The starting design was a nanobody (VHH) of 112 residues, modelled against a YCII-related domain-containing protein from Actinomycetes. Nothing here was measured: all structures and outcomes were computed.

Target: MATFAVTYTYSDATTAGRDEHRPRHVEFLKSVFEEGLLVKSGPFGPEEAPGALLIIKGENKVEVETLMNRDPFHQNNLIDQREIRQWNIFFGADQN

Starting design: EVQLVESGGGLVQAGGSLRLSCVASGIISNLIWMAWYRQPPGNERDWVATIYGGKTTYADSVKGRFTVSRDNAKNTLYLQMNSLEPEDTATYYCWDDLRAIWGQGTLVTVSS

The predicted pose of the binder on its target:
């Protein structure tokens, strides 16, 4: 199973929509975490361009894309740009 | 563990005001990303207001009437609701985004 860096870029135009859908978005992420597929995630800090980083396990990029298509933020067109890239861990492998 | 307990709901006439409180219990060092949601009878839970790092945002339906604020010394999130309308009738829930937890809710009924 490989590790993927998923990045979301948000526009300010979707701030209210993201707040509206955030509990369902978080419930989705909790389910992925409980399945053992979400390693870490969180929004970028307030001084950064709005966005998030999610570290996801999957067999390949297509599997990760399919999983992340279930995110309510994706389903409601609240993500300006989503990038999914395989991520090779040099330091911190097998750590929380 | 952290628990959120809302209070301050009740019956109020249209045009009236209420102040809701959400007290966080347990060991809590900050309430950085908190929000209020509401669930009208028979409907889905709707976002009302968010406070994040001192920034506040509001749903269009409550702008200018509702104010979210925070007292970190008391571990308390507030929602001041003014100029209440019957459409504001709902159970109001407090949300802590960092911990992904809900409060139990407090019922607000606005009569015409």
């Amino acid at each position: 199973m490989a590790t993927f860096a998923v990045t979301y870029t948000y526009s300010d135009a979707t701030t209210a929509g993201r707040d509206e859908h955030r509990p369902r978005h978080v419930e989705f992420l909790k389910s992925v975490f409980e399945e053992g597929l979400l390693v870490k995630s969180g929004p970028f800090g307030p001084e950064e361009a709005p966005g998030a980083l999610l570290i996801i396990k999957g067999e390949n990029k297509v599997e990760v894309e399919t999983l992340m298509n279930r995110d309510p933020f994706h389903q409601n067109n609240l993500i300006d740009q989503r990038e999914i890239r395989q991520w090779n861990i040099f330091f911190g492998a097998d750590q929380n | 563990e952290v628990q959120l307990v809302e209070s301050g709901g009740g019956l109020v006439q249209a045009g009236g005001s209420l102040r809701l409180s959400c007290v966080a219990s347990g060991i809590i060092s900050n309430l950085i990303w908190m929000a209020w949601y509401r669930q009208p009878p028979g409907n889905e839970r709707d976002w009302v207001a968010t406070i994040y790092g001192g920034k506040t945002t509001y749903a269009d339906s409550v702008k200018g009437r509702f104010t979210v604020s925070r007292d970190n010394a008391k571990n308390t999130l507030y929602l001041q609701m003014n100029s209440l309308e019957p459409e504001d009738t709902a159970t109001y829930y407090c949300w802590d985004d960092l911990r992904a937890i809900w409060g139990q809710g407090t019922l607000v009924t606005v009569s015409s």

With residues numbered sequentially along each chain, the binder lay against a helical stretch of the target from A16 to V26. From its framework, W47 packed on A16, D19 and E20, Y37 hydrogen-bonded to the D19 backbone, and Y37 and W102 rested on P23. In CDR1, W33 met the target's R22 and P43. In CDR2, Y52 touched P46 and T57 hydrogen-bonded to D19. CDR3 set W95 against P23 and V26, D97 against R22, and A100 against V26.

## Trial 1: W33V

W33V was predicted to preserve binding. The binder's tryptophan had packed on the target's R22 and P43, whereas valine made no lasting contact. That packing was apparently dispensable here, and the starting sequence remained the working design.

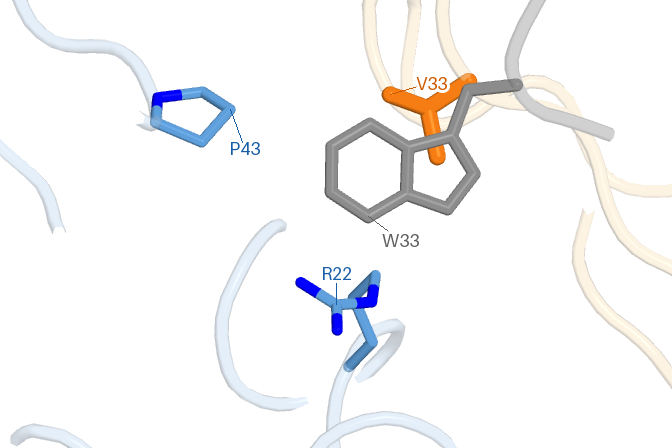
W33V near target R22 and P43, with the old side chain gray, the new one orange and target residues blue. The close-ups each come from a single predicted structure, whose polar contacts are dashed; the description keeps to bonds found in a majority of the models.

## Trial 2: W95M

Adding W95M was expected to make binding weaker. Tryptophan had covered the target's P23 and V26, and with methionine no reliable binding arrangement emerged. A flexible chain probably could not replace a broad ring on this nonpolar patch.

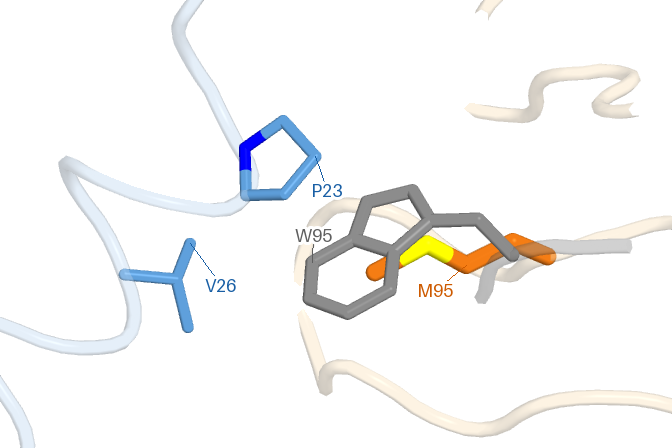
W95M near target P23 and V26.

## Trial 3: T50G

With T50G, binding was expected to stay level with the working design, which was kept. Threonine had only grazed the target's D19, so glycine gave up little. Binder Y52 moved from P46 to D19 and R22, while W33 lost R22 and W47 lost A16.

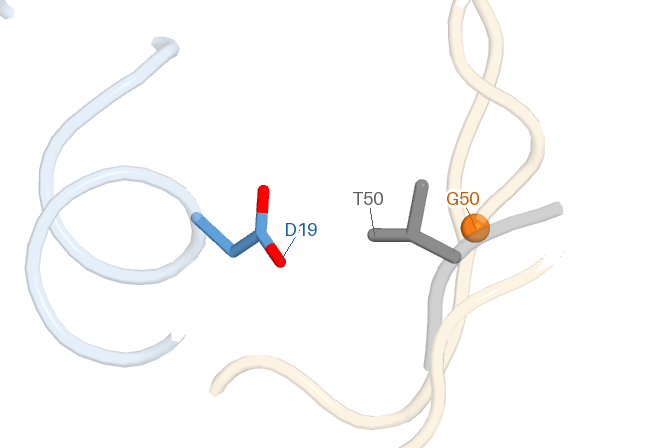
T50G near target D19.

## Trial 4: Y52G

The modelled Y52G variant engaged the target about as strongly as the working design and was not adopted. Packing on the target's P46 vanished, but binder W33 hydrogen-bonded to D19 and K55 formed a salt bridge with D12, perhaps compensating. The backbone hydrogen bond from Y37 shifted from D19 to E20.

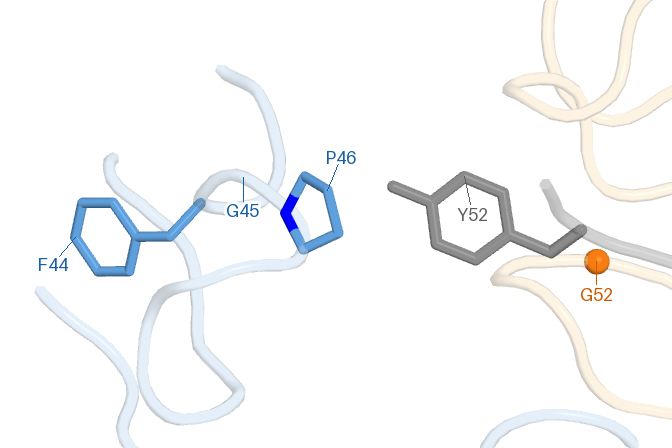
Y52G near target F44, G45 and P46.

## Trial 5: T57V

In the computed complex, T57V bound about as favorably as the working design, which stood. Lacking a hydroxyl, valine traded the hydrogen bond to the target's D19 for packing on T15, and binder K55 bonded to the P46 backbone. The original bond therefore seemed replaceable.

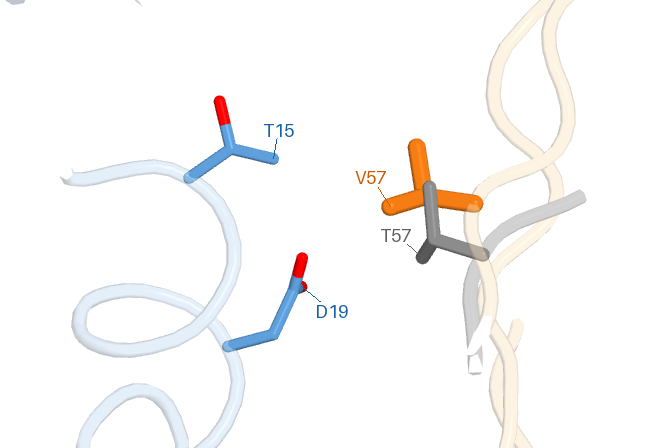
T57V near target T15 and D19.

## Trial 6: T50F

The predicted consequence of T50F was greatly weakened binding. Where threonine had brushed the target's D19, phenylalanine left the binder without a convincing placement. Since glycine had been tolerated, crowding by the ring was a plausible cause.

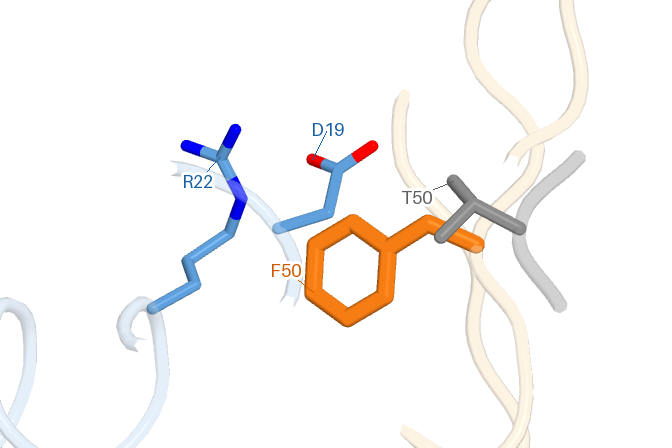
T50F near target D19 and R22.

## Trial 7: T50H

Introducing T50H was expected to weaken binding. Again, a light touch on the target's D19 gave way to a complex that could not be modelled with confidence. Histidine can form hydrogen bonds, but its ring was probably also too bulky.

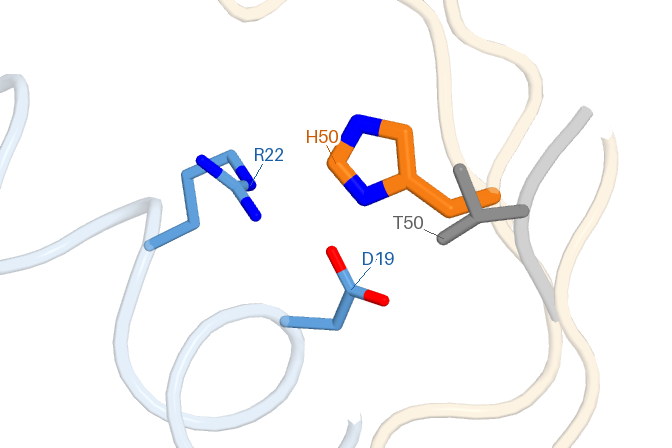
T50H near target D19 and R22.

## Trial 8: D97L

With D97L, predicted binding increased greatly, and the variant became the working design. Leucine packed on the target's R22, as aspartate had, and binder W95 now reached R22 too, although T57 lost its bond to D19. An acid might seem the natural partner for arginine, but the result suggested that nonpolar packing along the arginine's hydrocarbon stem was worth more.

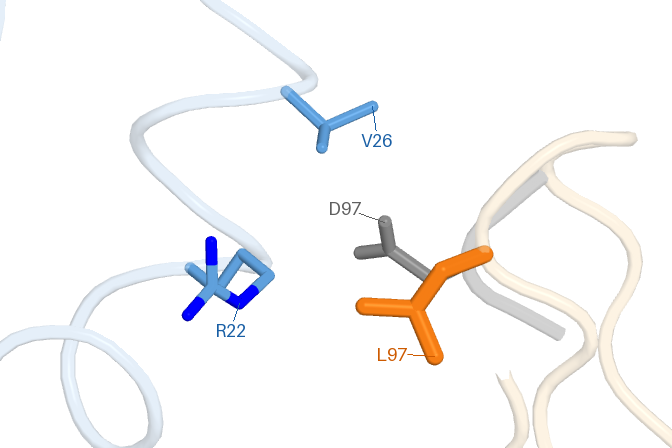
D97L near target R22 and V26.

## Trial 9: Y52R

The Y52R variant was predicted to engage the target less strongly than the working design. By now the tyrosine packed on the target's G45 and P46 and hydrogen-bonded to the F44 backbone. Arginine only skimmed F44 and P46, suggesting that a flexible, charged chain fitted this loop less well.

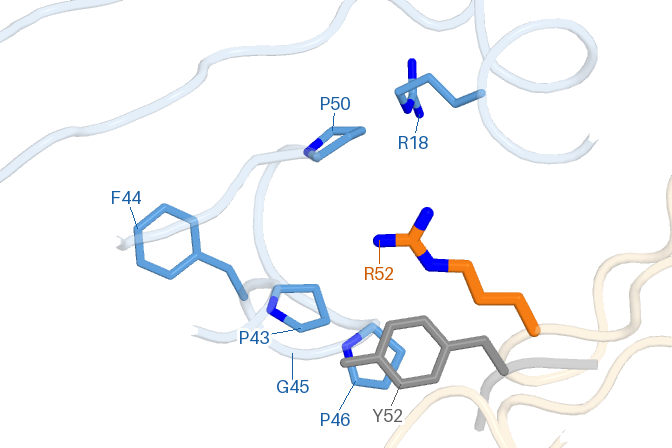
Y52R near the target segment P43 to P46, with R18 and P50.

## Trial 10: W95K

In the model, W95K bound far less favorably than the working design. Tryptophan had spanned the target's R22, P23 and V26, whereas lysine held none of them. Binder Y37 and T50 lost their bonds to D19, and E44 its salt bridge with R24, despite new contacts from I32 to P46 and T57 to D19. Like methionine, lysine lacked the broad ring this patch appeared to need, and its charge may have been unwelcome beside R22.

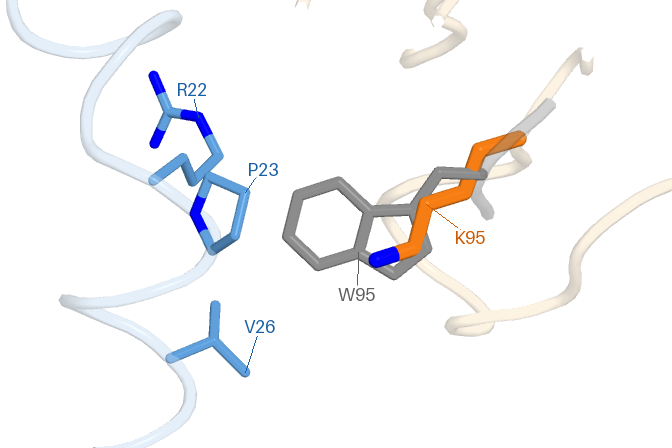
W95K near target R22, P23 and V26.

## Trial 11: L98K

L98K was predicted to strengthen binding and was carried forward alongside D97L. Neither leucine nor lysine kept steady contact with the target. Elsewhere, binder W47 gained a backbone hydrogen bond to E20, D46 came near the like-charged E20, and E44 lost its salt bridge with R24. These mixed changes did not clearly explain the gain.

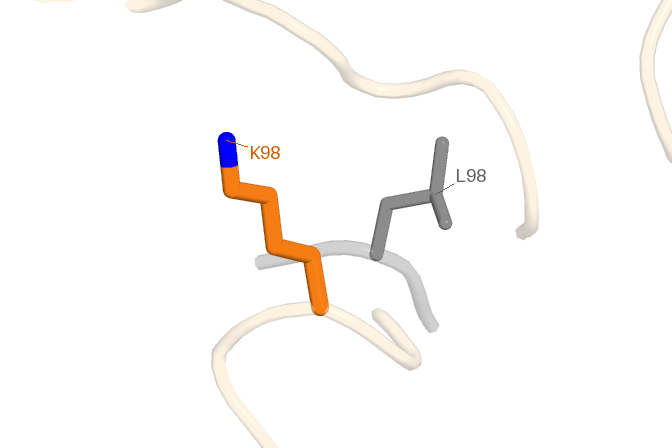
L98K, with no target residue close enough to be drawn.

## Trial 12: W33L

Adding W33L was expected to make little difference to binding, so the working design stayed. Leucine kept the target's R22 but not P43. Binder L31 and K55 picked up P46 and T50 packed on D19, while the W47 backbone bond to E20 and the close approach of D46 to E20 disappeared. A smaller hydrophobic residue again seemed adequate.

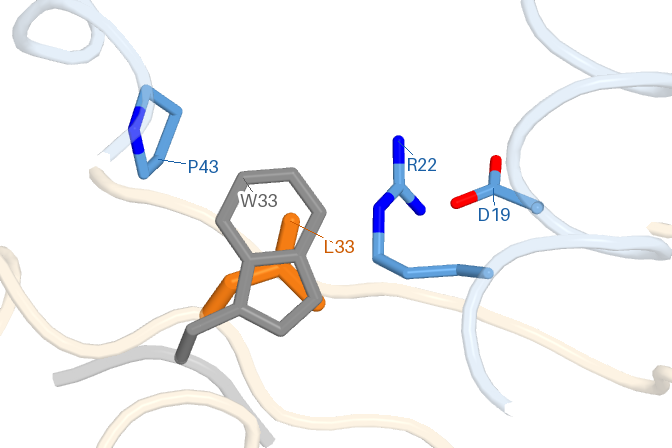
W33L near target D19, R22 and P43.

## Trial 13: W33D

With W33D, binding was expected to decrease relative to the working design. Aspartate held neither R22 nor P43 of the target, despite the arginine's opposite charge. Binder W47 lost its backbone bond to E20, Y37 switched its bond from D19 to E20, and Y52 settled on R22. Valine had also lacked contacts without penalty, albeit in the starting design, so polarity was a likelier cause than lost packing alone.

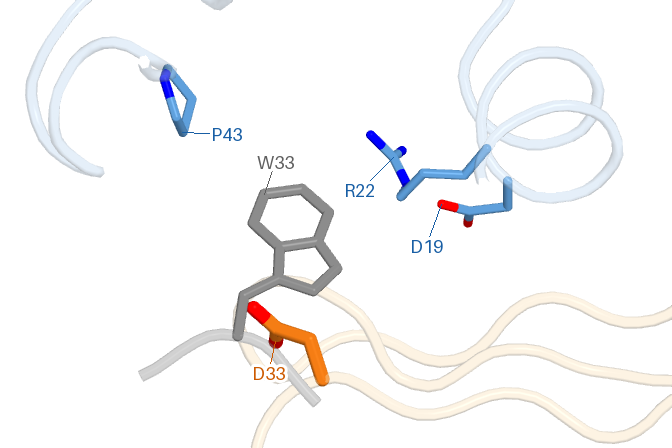
W33D near target D19, R22 and P43.

## Trial 14: T50V

The modelled T50V variant engaged the target far less strongly than the working design. Threonine now hydrogen-bonded to the target's D19, which the similarly sized valine could only pack against. Binder W33 lost R22, and the bonds from W47 to E20 and Y52 to F44 broke, although Y52 reached R22 and R99 made a backbone bond to K30. The hydroxyl appeared important here, whereas glycine had been tolerated before this bond formed.

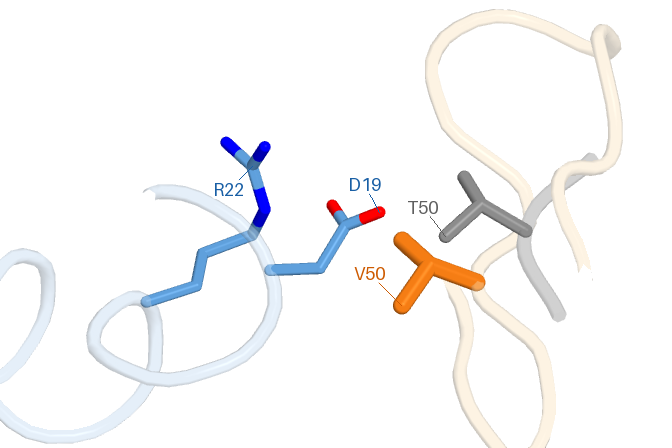
T50V near target D19 and R22.

## Trial 15: T50F

In the computed complex, T50F, now made on the updated working design, bound far less favorably. The hydrogen bond to the target's D19 was gone, and the binder sat differently, with phenylalanine on P23 and V26. This again suggested too little room for a ring beside D19.

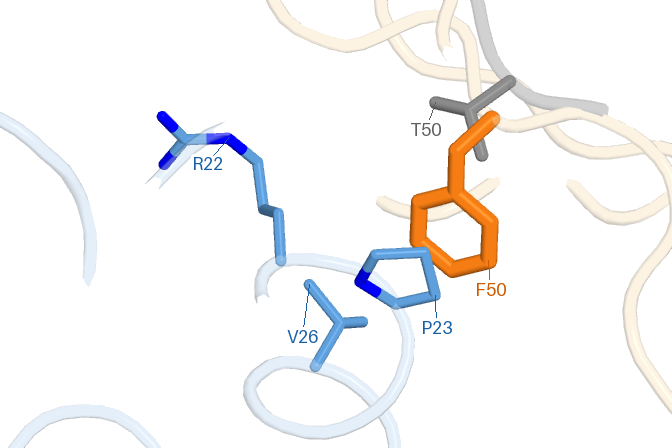
T50F near target R22, P23 and V26, with the old binder laid onto the new pose.

## Trial 16: Y52V

The predicted consequence of Y52V was much weaker binding. Tyrosine had packed on the target's P43, G45 and P46 and bonded to the F44 backbone. Valine retained only P43, and binder W33 lost R22. Dispensable at the start, when it touched only P46, the tyrosine seemed to matter once it engaged the loop more fully.

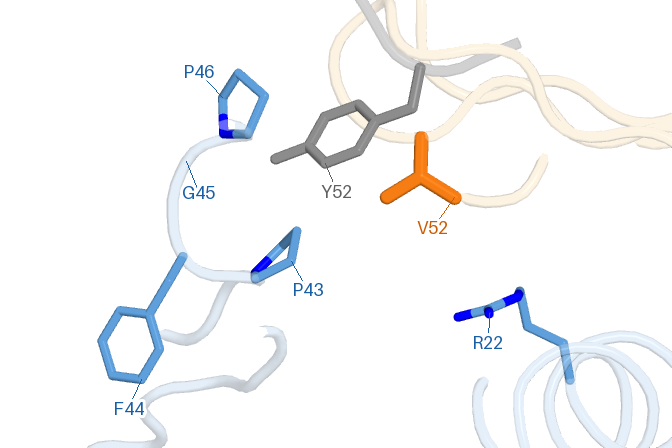
Y52V near target R22 and the segment P43 to P46.

## Trial 17: W33Q

Introducing W33Q was expected to make binding far weaker. Glutamine lost the packing on the target's R22 and P43, binder W47 lost its backbone bond to E20, and Y52 left G45. As with aspartate, polarity seemed unsuitable, though the contacts did not explain why glutamine fared so badly.

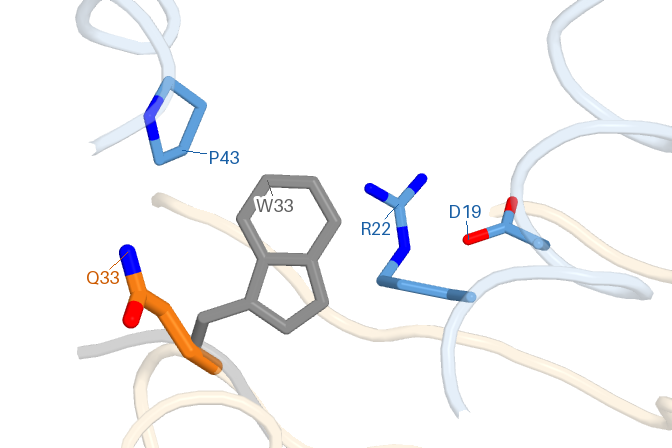
W33Q near target D19, R22 and P43.

## What the predictions favor

The best design was D97L+L98K, which had a confidently modelled interface and was predicted to bind far better than the start.

Final design: EVQLVESGGGLVQAGGSLRLSCVASGIISNLIWMAWYRQPPGNERDWVATIYGGKTTYADSVKGRFTVSRDNAKNTLYLQMNSLEPEDTATYYCWDLKRAIWGQGTLVTVSS

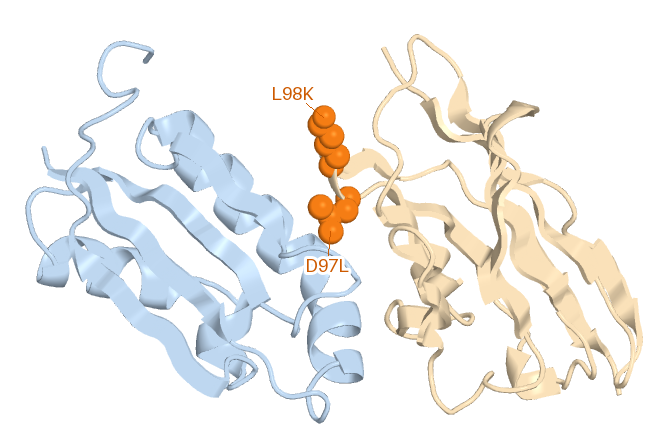
The final complex, with the target pale blue, the binder pale orange and the side chains changed by D97L+L98K as orange spheres.

The predictions favored nonpolar cover for the target's R22, P23 and V26, with tryptophan at binder position 95 and leucine rather than aspartate at 97. Position 33 accepted tryptophan, leucine or, in the starting design, valine. Once the interface had settled, the models also favored a small hydroxyl-bearing residue at 50 to bond with D19, and tyrosine at 52 to lie along P43 to P46. Lysine at 98 helped for unclear reasons. Framework residues Y37, W47 and W102 supported the interface along the helix but were never varied.

The predictions argued against rings or valine at 50, aspartate or glutamine at 33, arginine or valine at 52, and flexible chains at 95. Several positions were tested both before and after the interface shifted, and early tolerance at 50 and 52 proved a poor guide to their later importance.